# Fitting a minibinder to dephospho-CoA kinase

How can one small protein complement a surface that is both oily and charged? This site on bacterial dephospho-CoA kinase mixes aromatic and aliphatic side chains with arginines, lysines and glutamates. A binder has to cover the nonpolar patches without stranding a charge away from water.

The target's sequence: MRVIQVAPYNPQWPAEYEREKQLILASIPIQELLVHHIGSTSVQGLAAKPIIDLLIEVRDVEELDHCTAAFESLGYDCKGEFGIPDRRYFQKGESDRTHQIHAFEKGSIGARRHLAFRDYLIAHNAIANEYAELKYQAARACENTIEVYCEFKNKFIVFHEKRALAWVEDNI

The starting binder, 80 residues long: QSVEDLLKEALEEDGPEMFFMMALDGDDPEDAPYALLKKVSKKSDSSMSEELIEELIEAAKNAKTAEEMLEVFLSVLRKY

Predicted starting complex, target first:
Amino acid sequence: MRVIQVAPYNPQWPAEYEREKQLILASIPIQELLVHHIGSTSVQGLAAKPIIDLLIEVRDVEELDHCTAAFESLGYDCKGEFGIPDRRYFQKGESDRTHQIHAFEKGSIGARRHLAFRDYLIAHNAIANEYAELKYQAARACENTIEVYCEFKNKFIVFHEKRALAWVEDNI
Amino acid sequence: QSVEDLLKEALEEDGPEMFFMMALDGDDPEDAPYALLKKVSKKSDSSMSEELIEELIEAAKNAKTAEEMLEVFLSVLRKY
């Protein structure tokens, strides 16, 4: 049985991200590796599942396929694309998930979508507050049924992700 | 429409974008195949049991791509 939990914003989340970023940069032997805080824990004040999402940008994601031992030494399970073409996905923690890494080619649409959505929510406080309330409503309504939780939020995410991409393009 | 046909359609056409939207929200990526299988189950004439869905998820946990997931899912389903 899956439990869906949404927690109030924790001001320690940026520090947890930064510690993990430094471990990654010290352990993964890839030149020009960029690490970003993404997902709802990267938006100050935003309620979220207490799981740190990280984005890695790298010149070629296939280079990460040679870094399995390094990621495993940090406690990550290496999942490959896991359903999203051109992604490399890594997760730390089994049932007590703590960190999720999404790696993409630098400047790719996958990387840009994650960063745009984050930056859009940071810049639009009213929308971020609406999202937080929507997540609480979804968590209450879904009775721990994950597909119901996701359907509850899907239209909001699709609508605003499109706007986030357009908004970033206008601010370049 | 058979579960196999619906599953093929779901994974080949809509799956990658559905998985991406869940990732944007910070959802657990391991929940994405489960959510997809629940949708397929609701559309089919014969719903899949929770036990079968869990067997499918366990069998596909090491699949690296959506194509590998589909191959594994179909392999499990042929047993029934």

Every structure and outcome here comes from computational prediction, not from measurement. Each mutant is built on, and compared with, the best design so far, called the reference. Edits always refer to binder residues.

## Met21Ala/Leu24His/Lys64Leu

Could you tell me whether Met21Ala/Leu24His/Lys64Leu improves affinity?

No, predicted affinity drops. In helix 1, Ala21 trades the target's Val158 for Asn154 and Ile157, while His24 keeps the leucine's neighbours and hydrogen-bonds to the target's Glu161. Leu64, in a loop, loses a hydrogen bond to the target's Cys78 backbone. The new contacts apparently fail to repay the losses.

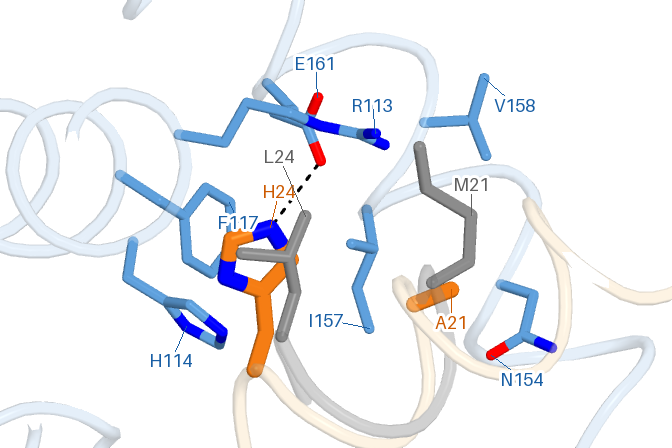
Leu24His and Met21Ala near the target's His114, Phe117, Val158 and Glu161, with old side chains gray, new ones orange and target residues blue. Throughout, dashed lines are the polar contacts of just the one model drawn; the text goes by what most predictions agree on, which may be fewer bonds.

## Met22Ala/Leu24Val

How would Met22Ala/Leu24Val change engagement with the target?

It weakens predicted engagement. Ala22 no longer reaches the target's Cys150, and Val24 gives up His114 and Glu161, keeping Phe117 and adding Ile157. Both edits shrink nonpolar side chains on helix 1, so neither can be blamed alone.

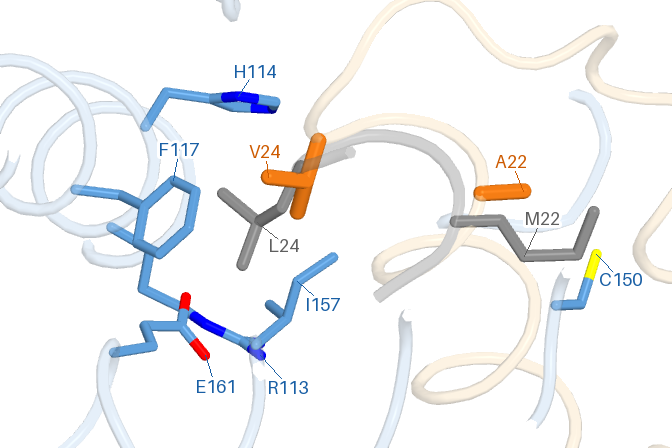
Leu24Val and Met22Ala beside the target's His114, Phe117 and Cys150.

## Met22Ile/Pro29Glu

Following Met22Ile/Pro29Glu, how does the binder compare with the reference?

It is predicted to bind better, and becomes the reference. Ile22 preserves the contact with the target's Cys150. Glu29, in helix 2, keeps the proline's packing on the target's Phe82 and Tyr89, reaches His102, forms a salt bridge with Arg87 and hydrogen-bonds to Gln100 through its backbone. Unlike proline, glutamate offers a backbone NH and a polar tip, which plausibly suit this aromatic, basic patch, though Ile22 may contribute too.

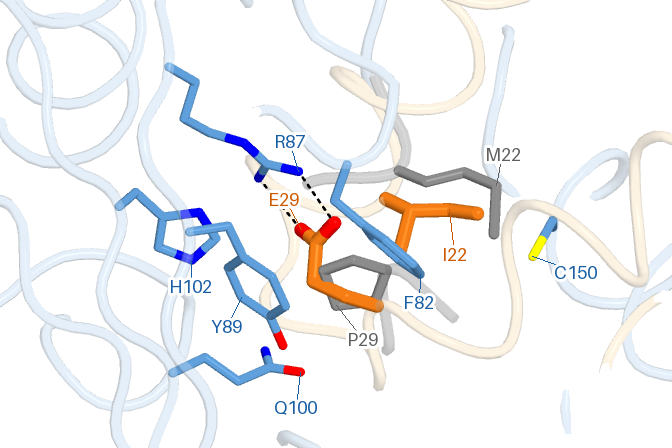
Pro29Glu and Met22Ile with the target's Phe82, Arg87, Tyr89, Gln100 and Cys150.

## Pro16Lys/Glu17Ala

Does Pro16Lys/Glu17Ala compromise binding?

Yes, modelled binding suffers. Early in helix 1, Lys16 still rests on the target's Pro85, but Ala17 cannot keep the salt bridge to Arg113. The lost charge pair is the likelier cause.

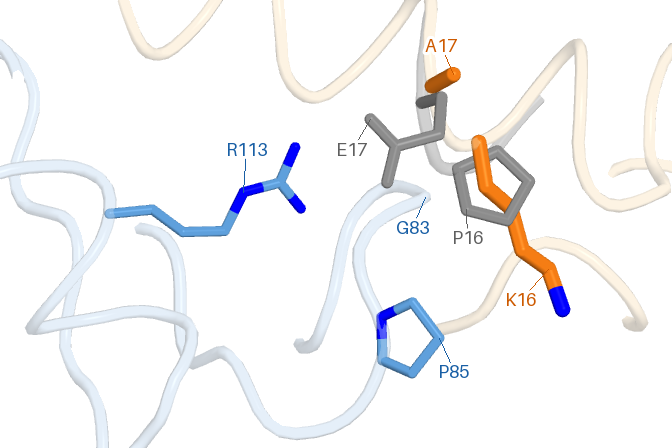
Pro16Lys and Glu17Ala near the target's Pro85 and Arg113.

## Ala23Tyr/Asp25Glu

Would Ala23Tyr/Asp25Glu improve affinity?

No, predicted affinity falls sharply. Tyr23 presses into the target's Ile84, Arg87, Tyr89 and His102, where alanine makes little contact. The longer Glu25 keeps its bridge to the target's Lys153 but loses Ser40, Tyr131 and Lys135. The binder's Glu29 also parts from the target's Arg87, suggesting that the ring crowds it out.

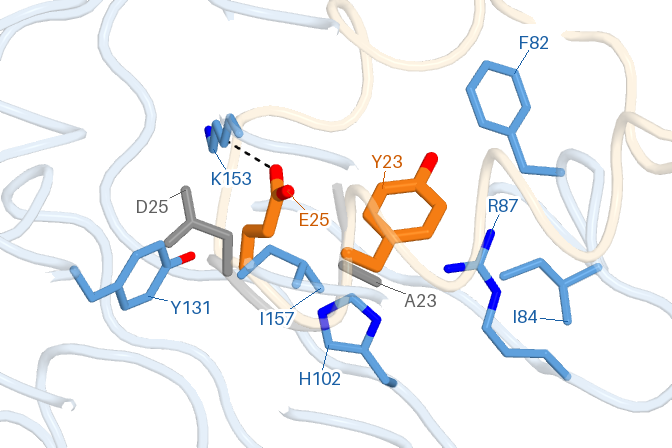
Asp25Glu and Ala23Tyr among the target's Ile84, Arg87, Tyr131 and Lys153.

## Phe20Arg/Asp31Gln

What does Phe20Arg/Asp31Gln do to engagement?

Computed engagement weakens. Phe20, on helix 1, nestles among the target's Ile84, Phe104, Gly110, Arg113 and His114. Arginine retains only Ile84 and Arg113, and brings like charges together. In helix 2, neutral Gln31 forfeits salt bridges to the target's Arg2 and Lys49. Either change could be costly.

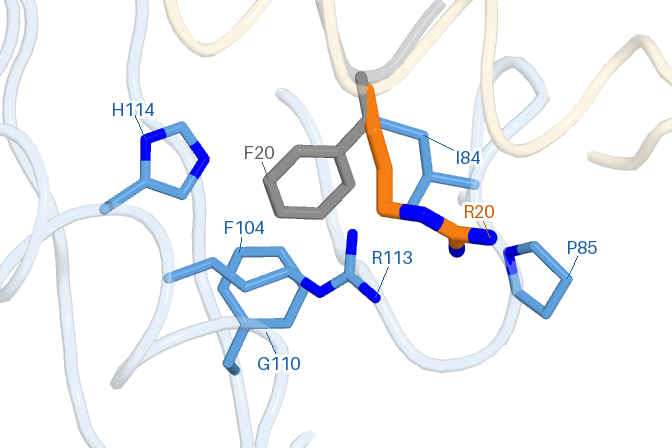
Phe20Arg facing the target's Ile84, Phe104, Arg113 and His114.

## Phe19Lys/Tyr34Phe/Asn62Tyr

How does the Phe19Lys/Tyr34Phe/Asn62Tyr mutant compare with the reference?

It is predicted to bind far worse. Lys19 stays on the target's Phe82–Ile84 loop and gains a hydrogen bond, but puts a positive charge near Arg87, probably a poor substitute for a ring. Phe34 keeps the target's Ile146 and loses Arg2. Loop position 62 only grazes the target's Lys79, before and after.

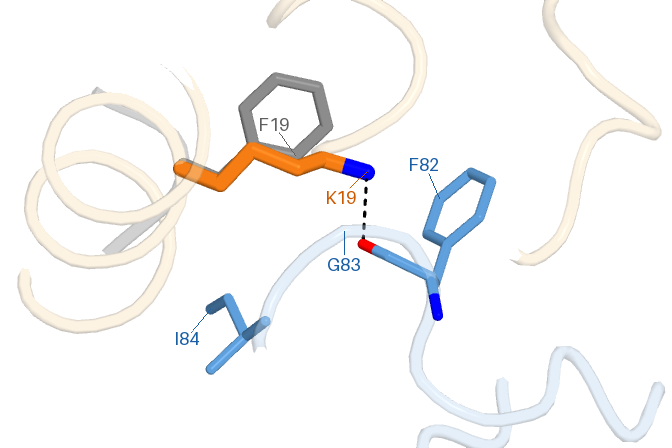
Phe19Lys against the target's Phe82, Gly83 and Ile84.

## Glu17Phe/Ala23Tyr

Is binding compromised by Glu17Phe/Ala23Tyr?

Yes, severely, in the prediction. The binder shifts position: Phe17 has no bridge to the target's Arg113, Tyr23 ends up brushing Asn154 and Ile157, and the binder's Phe19 leaves its loop contacts. Both mutants with Tyr23 fare badly, hinting that there is little room here.

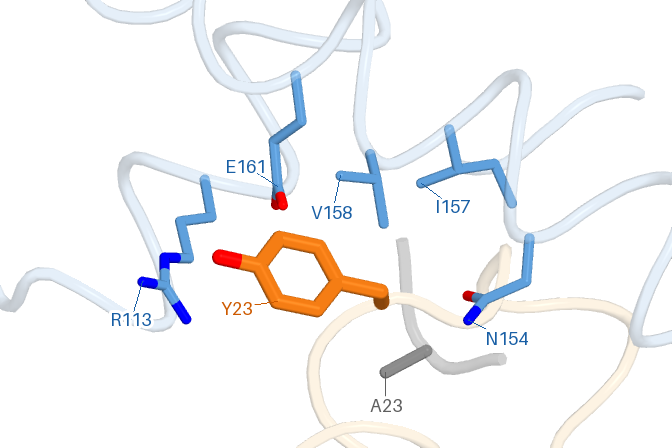
Ala23Tyr near the target's Asn154 and Ile157, with the old binder laid onto the new pose.

## Glu29Gln/Thr65Asn

Can you say whether Glu29Gln/Thr65Asn raises affinity?

No, predicted affinity holds steady, and the reference stays. Gln29 keeps the glutamate's packing and backbone bond, and meets the target's Arg87 with a hydrogen bond instead of a salt bridge. Asn65, in a loop, settles closer against the target's Glu81. Shape and hydrogen bonding may matter more than charge at position 29.

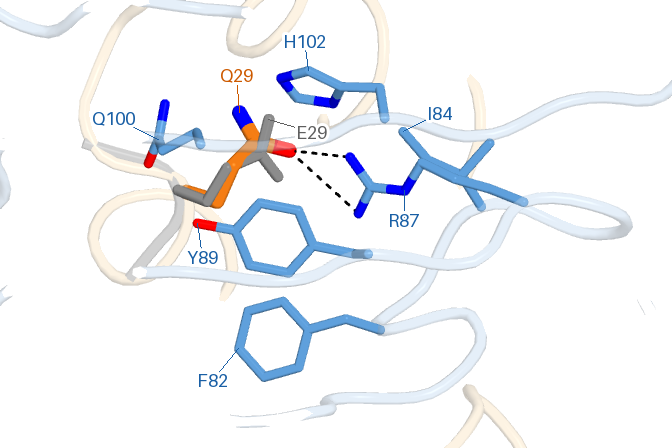
Glu29Gln with the target's Phe82, Arg87, Tyr89 and Gln100.

## Glu17Asp/Asp25Leu

How would Glu17Asp/Asp25Leu alter engagement?

It is expected to weaken it. Asp17 keeps the charge but seems too short to reach the target's Arg113. Leu25 lies against the target's Tyr131, Lys153 and Ile157, yet cannot replace the aspartate's hydrogen bonds and salt bridges.

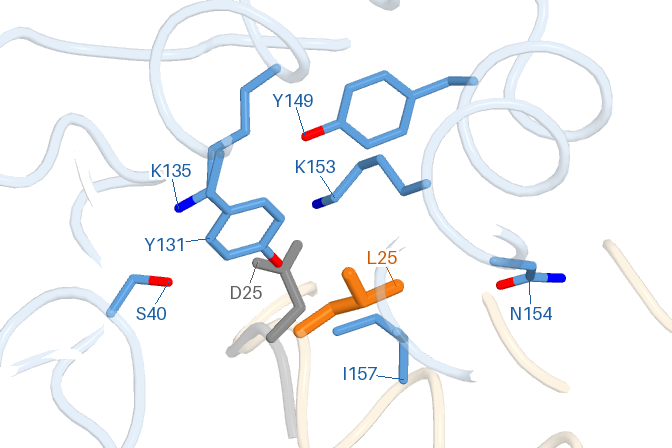
Asp25Leu among the target's Ser40, Tyr131, Lys135 and Lys153.

## Asp27Met/Ala35Val/Thr65Asn

After Asp27Met/Ala35Val/Thr65Asn, how does the binder stand against the reference?

It binds better in the model, and all three edits carry forward. Met27, in the loop after helix 1, gives up the target's Lys49 and Lys153 to lie on Ile146 and Cys150, keeping its backbone bond to Gln100. Val35 stays on the target's Glu147, and Asn65 again meets Glu81. The added nonpolar contact may outweigh the lost salt bridge and the binder's lost Asp25 bonds to the target's Ser40, but no edit is tested alone.

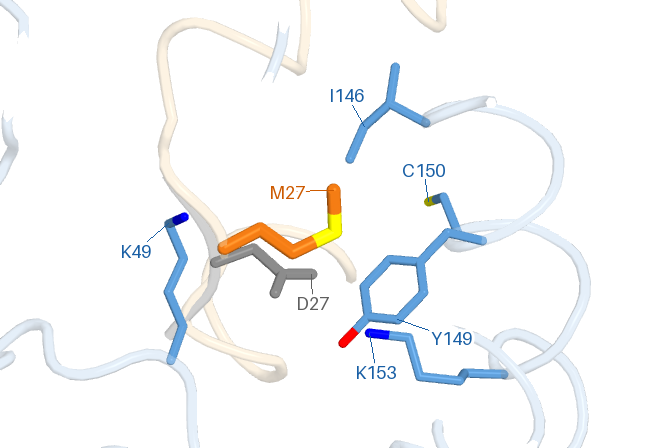
Asp27Met near the target's Lys49, Ile146, Cys150 and Lys153.

## Pro16Ala/Lys42Arg/Ile57Val

Tell me, does Pro16Ala/Lys42Arg/Ile57Val compromise binding?

No, predicted binding is intact, and the reference is kept. Ala16 still touches the target's Pro85. Arg42, in helix 2, gains a salt bridge to the target's Glu151 without evident benefit, and position 57, in helix 3, remains at the fringe of the target's Arg2.

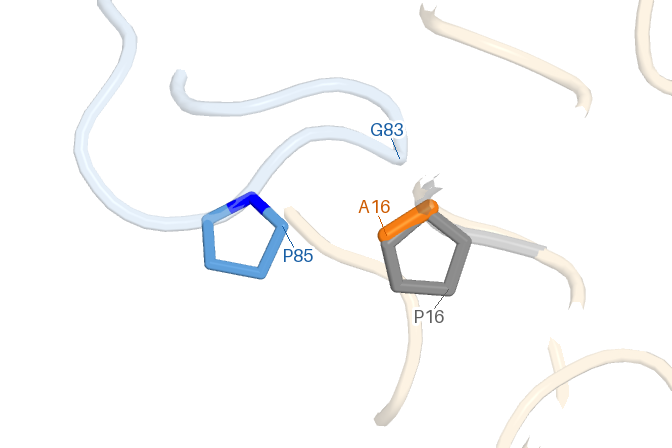
Pro16Ala beside the target's Gly83 and Pro85.

## Gly15Ser/Phe20Ile/Glu29Trp

Does Gly15Ser/Phe20Ile/Glu29Trp improve affinity?

No, computed affinity drops steeply, and the pose changes. Ile20 leaves the phenylalanine's pocket for the target's Ile157 and Val158. Trp29 keeps the target's Phe82 but loses the bonds to Arg87 and Gln100, while Ser15 loses glycine's faint contact with Gly83. Reshaping two well-connected side chains together probably unseats the binder.

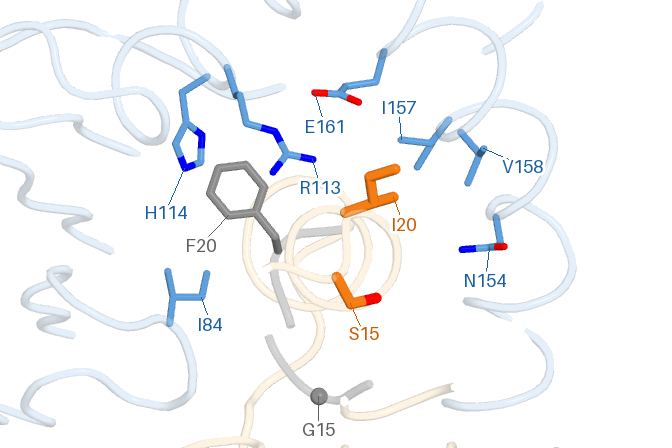
Phe20Ile and Gly15Ser with the target's Ile84, Arg113, Ile157 and Val158.

## Phe19Met/Phe20Gln/Gly26Arg

How does Phe19Met/Phe20Gln/Gly26Arg affect engagement?

Predicted engagement is far weaker, and no reliable binding arrangement emerges. The mutant removes both rings that cover the target's Ile84, and puts a large cation where Gly26 skirts the target's Lys49, Ile51, Asp53 and Gln100. Lost packing and crowding are both plausible, but there are no dependable new contacts to judge by.

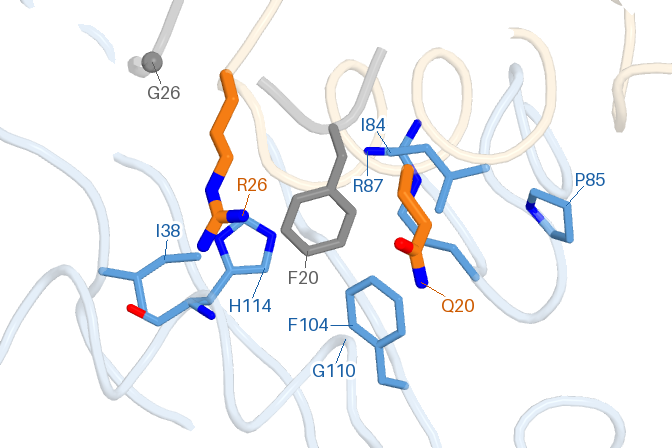
Gly26Arg and Phe20Gln laid onto the earlier design's pose, with the target's Ile84, Arg87, Phe104 and His114.

## Leu24Val/Lys42Arg

With Leu24Val/Lys42Arg, how does the binder compare with the reference?

It is predicted to bind comparably, so the reference stands. Val24 keeps only the target's Phe117, losing His114, Ile157 and Glu161, and Arg42 again pairs with the target's Glu151. Since valine is tolerated here, the earlier Met22Ala/Leu24Val loss may owe more to Ala22, although the backgrounds differ.

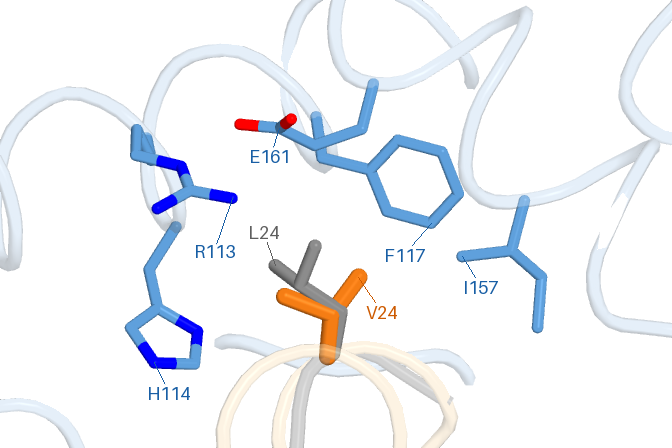
Leu24Val near the target's His114, Phe117, Ile157 and Glu161.

## Ala23Gly/Glu30Asp/Glu54Gln

Would Ala23Gly/Glu30Asp/Glu54Gln compromise binding?

Yes, greatly, according to the model, which cannot place this mutant with confidence. Glycine may loosen helix 1. Asp30 shortens a side chain that bonds to the target's Lys79 and Gln91, and Gln54, in helix 3, removes the charge paired with the target's Arg2. Which matters most is unresolved.

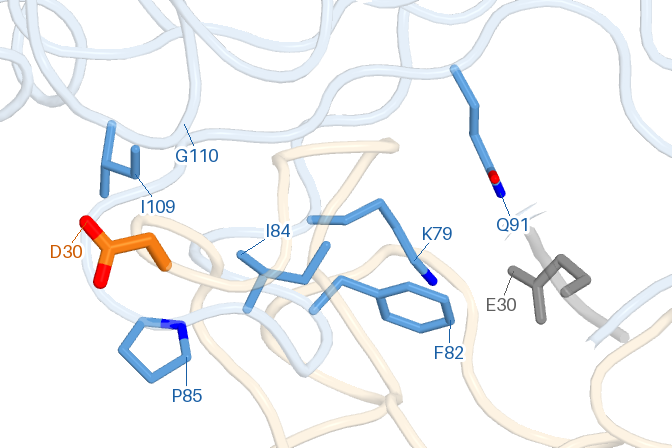
Glu30Asp laid onto the earlier design's pose, near the target's Lys79, Phe82 and Gln91.

## What this target wants

The best design carries Met22Ile/Asp27Met/Pro29Glu/Ala35Val/Thr65Asn. It is predicted to bind far better than the starting binder, with a confidently modelled interface.

Its sequence: QSVEDLLKEALEEDGPEMFFMIALDGMDEEDAPYVLLKKVSKKSDSSMSEELIEELIEAAKNAKNAEEMLEVFLSVLRKY

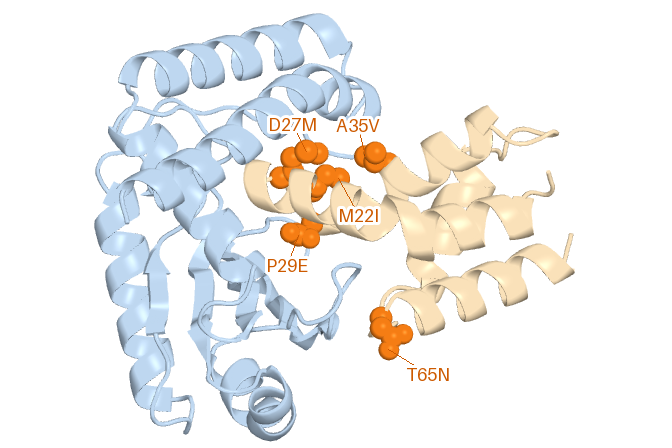
The final complex, with the target pale blue, the binder pale orange and side chains that differ from the start as orange spheres.

What do the predictions favor? Edits come in groups, so each preference is an inference. The core appears to need aromatic rings at binder positions 19 and 20, around the target's Ile84, with alanine at 23. Nonpolar side chains suit positions 22 and 27, against the target's Cys150, and leucine or valine suits 24, against Phe117.

Around that core, the predictions favor acids of the right length: the binder's Glu17 for the target's Arg113, Asp25 for Tyr131 and Lys153, and probably Glu30 for Lys79 and Asp31 and Glu54 for Arg2. Position 29 takes glutamate or glutamine, packing on the target's Phe82 and Tyr89 while bonding to Arg87. Positions 16, 42 and 57 look more forgiving.

The predictions disfavor positive charges near the target's Arg87 and Arg113, tyrosine or glycine at binder position 23, and replacing the acids at 17 and 25, even with another acid.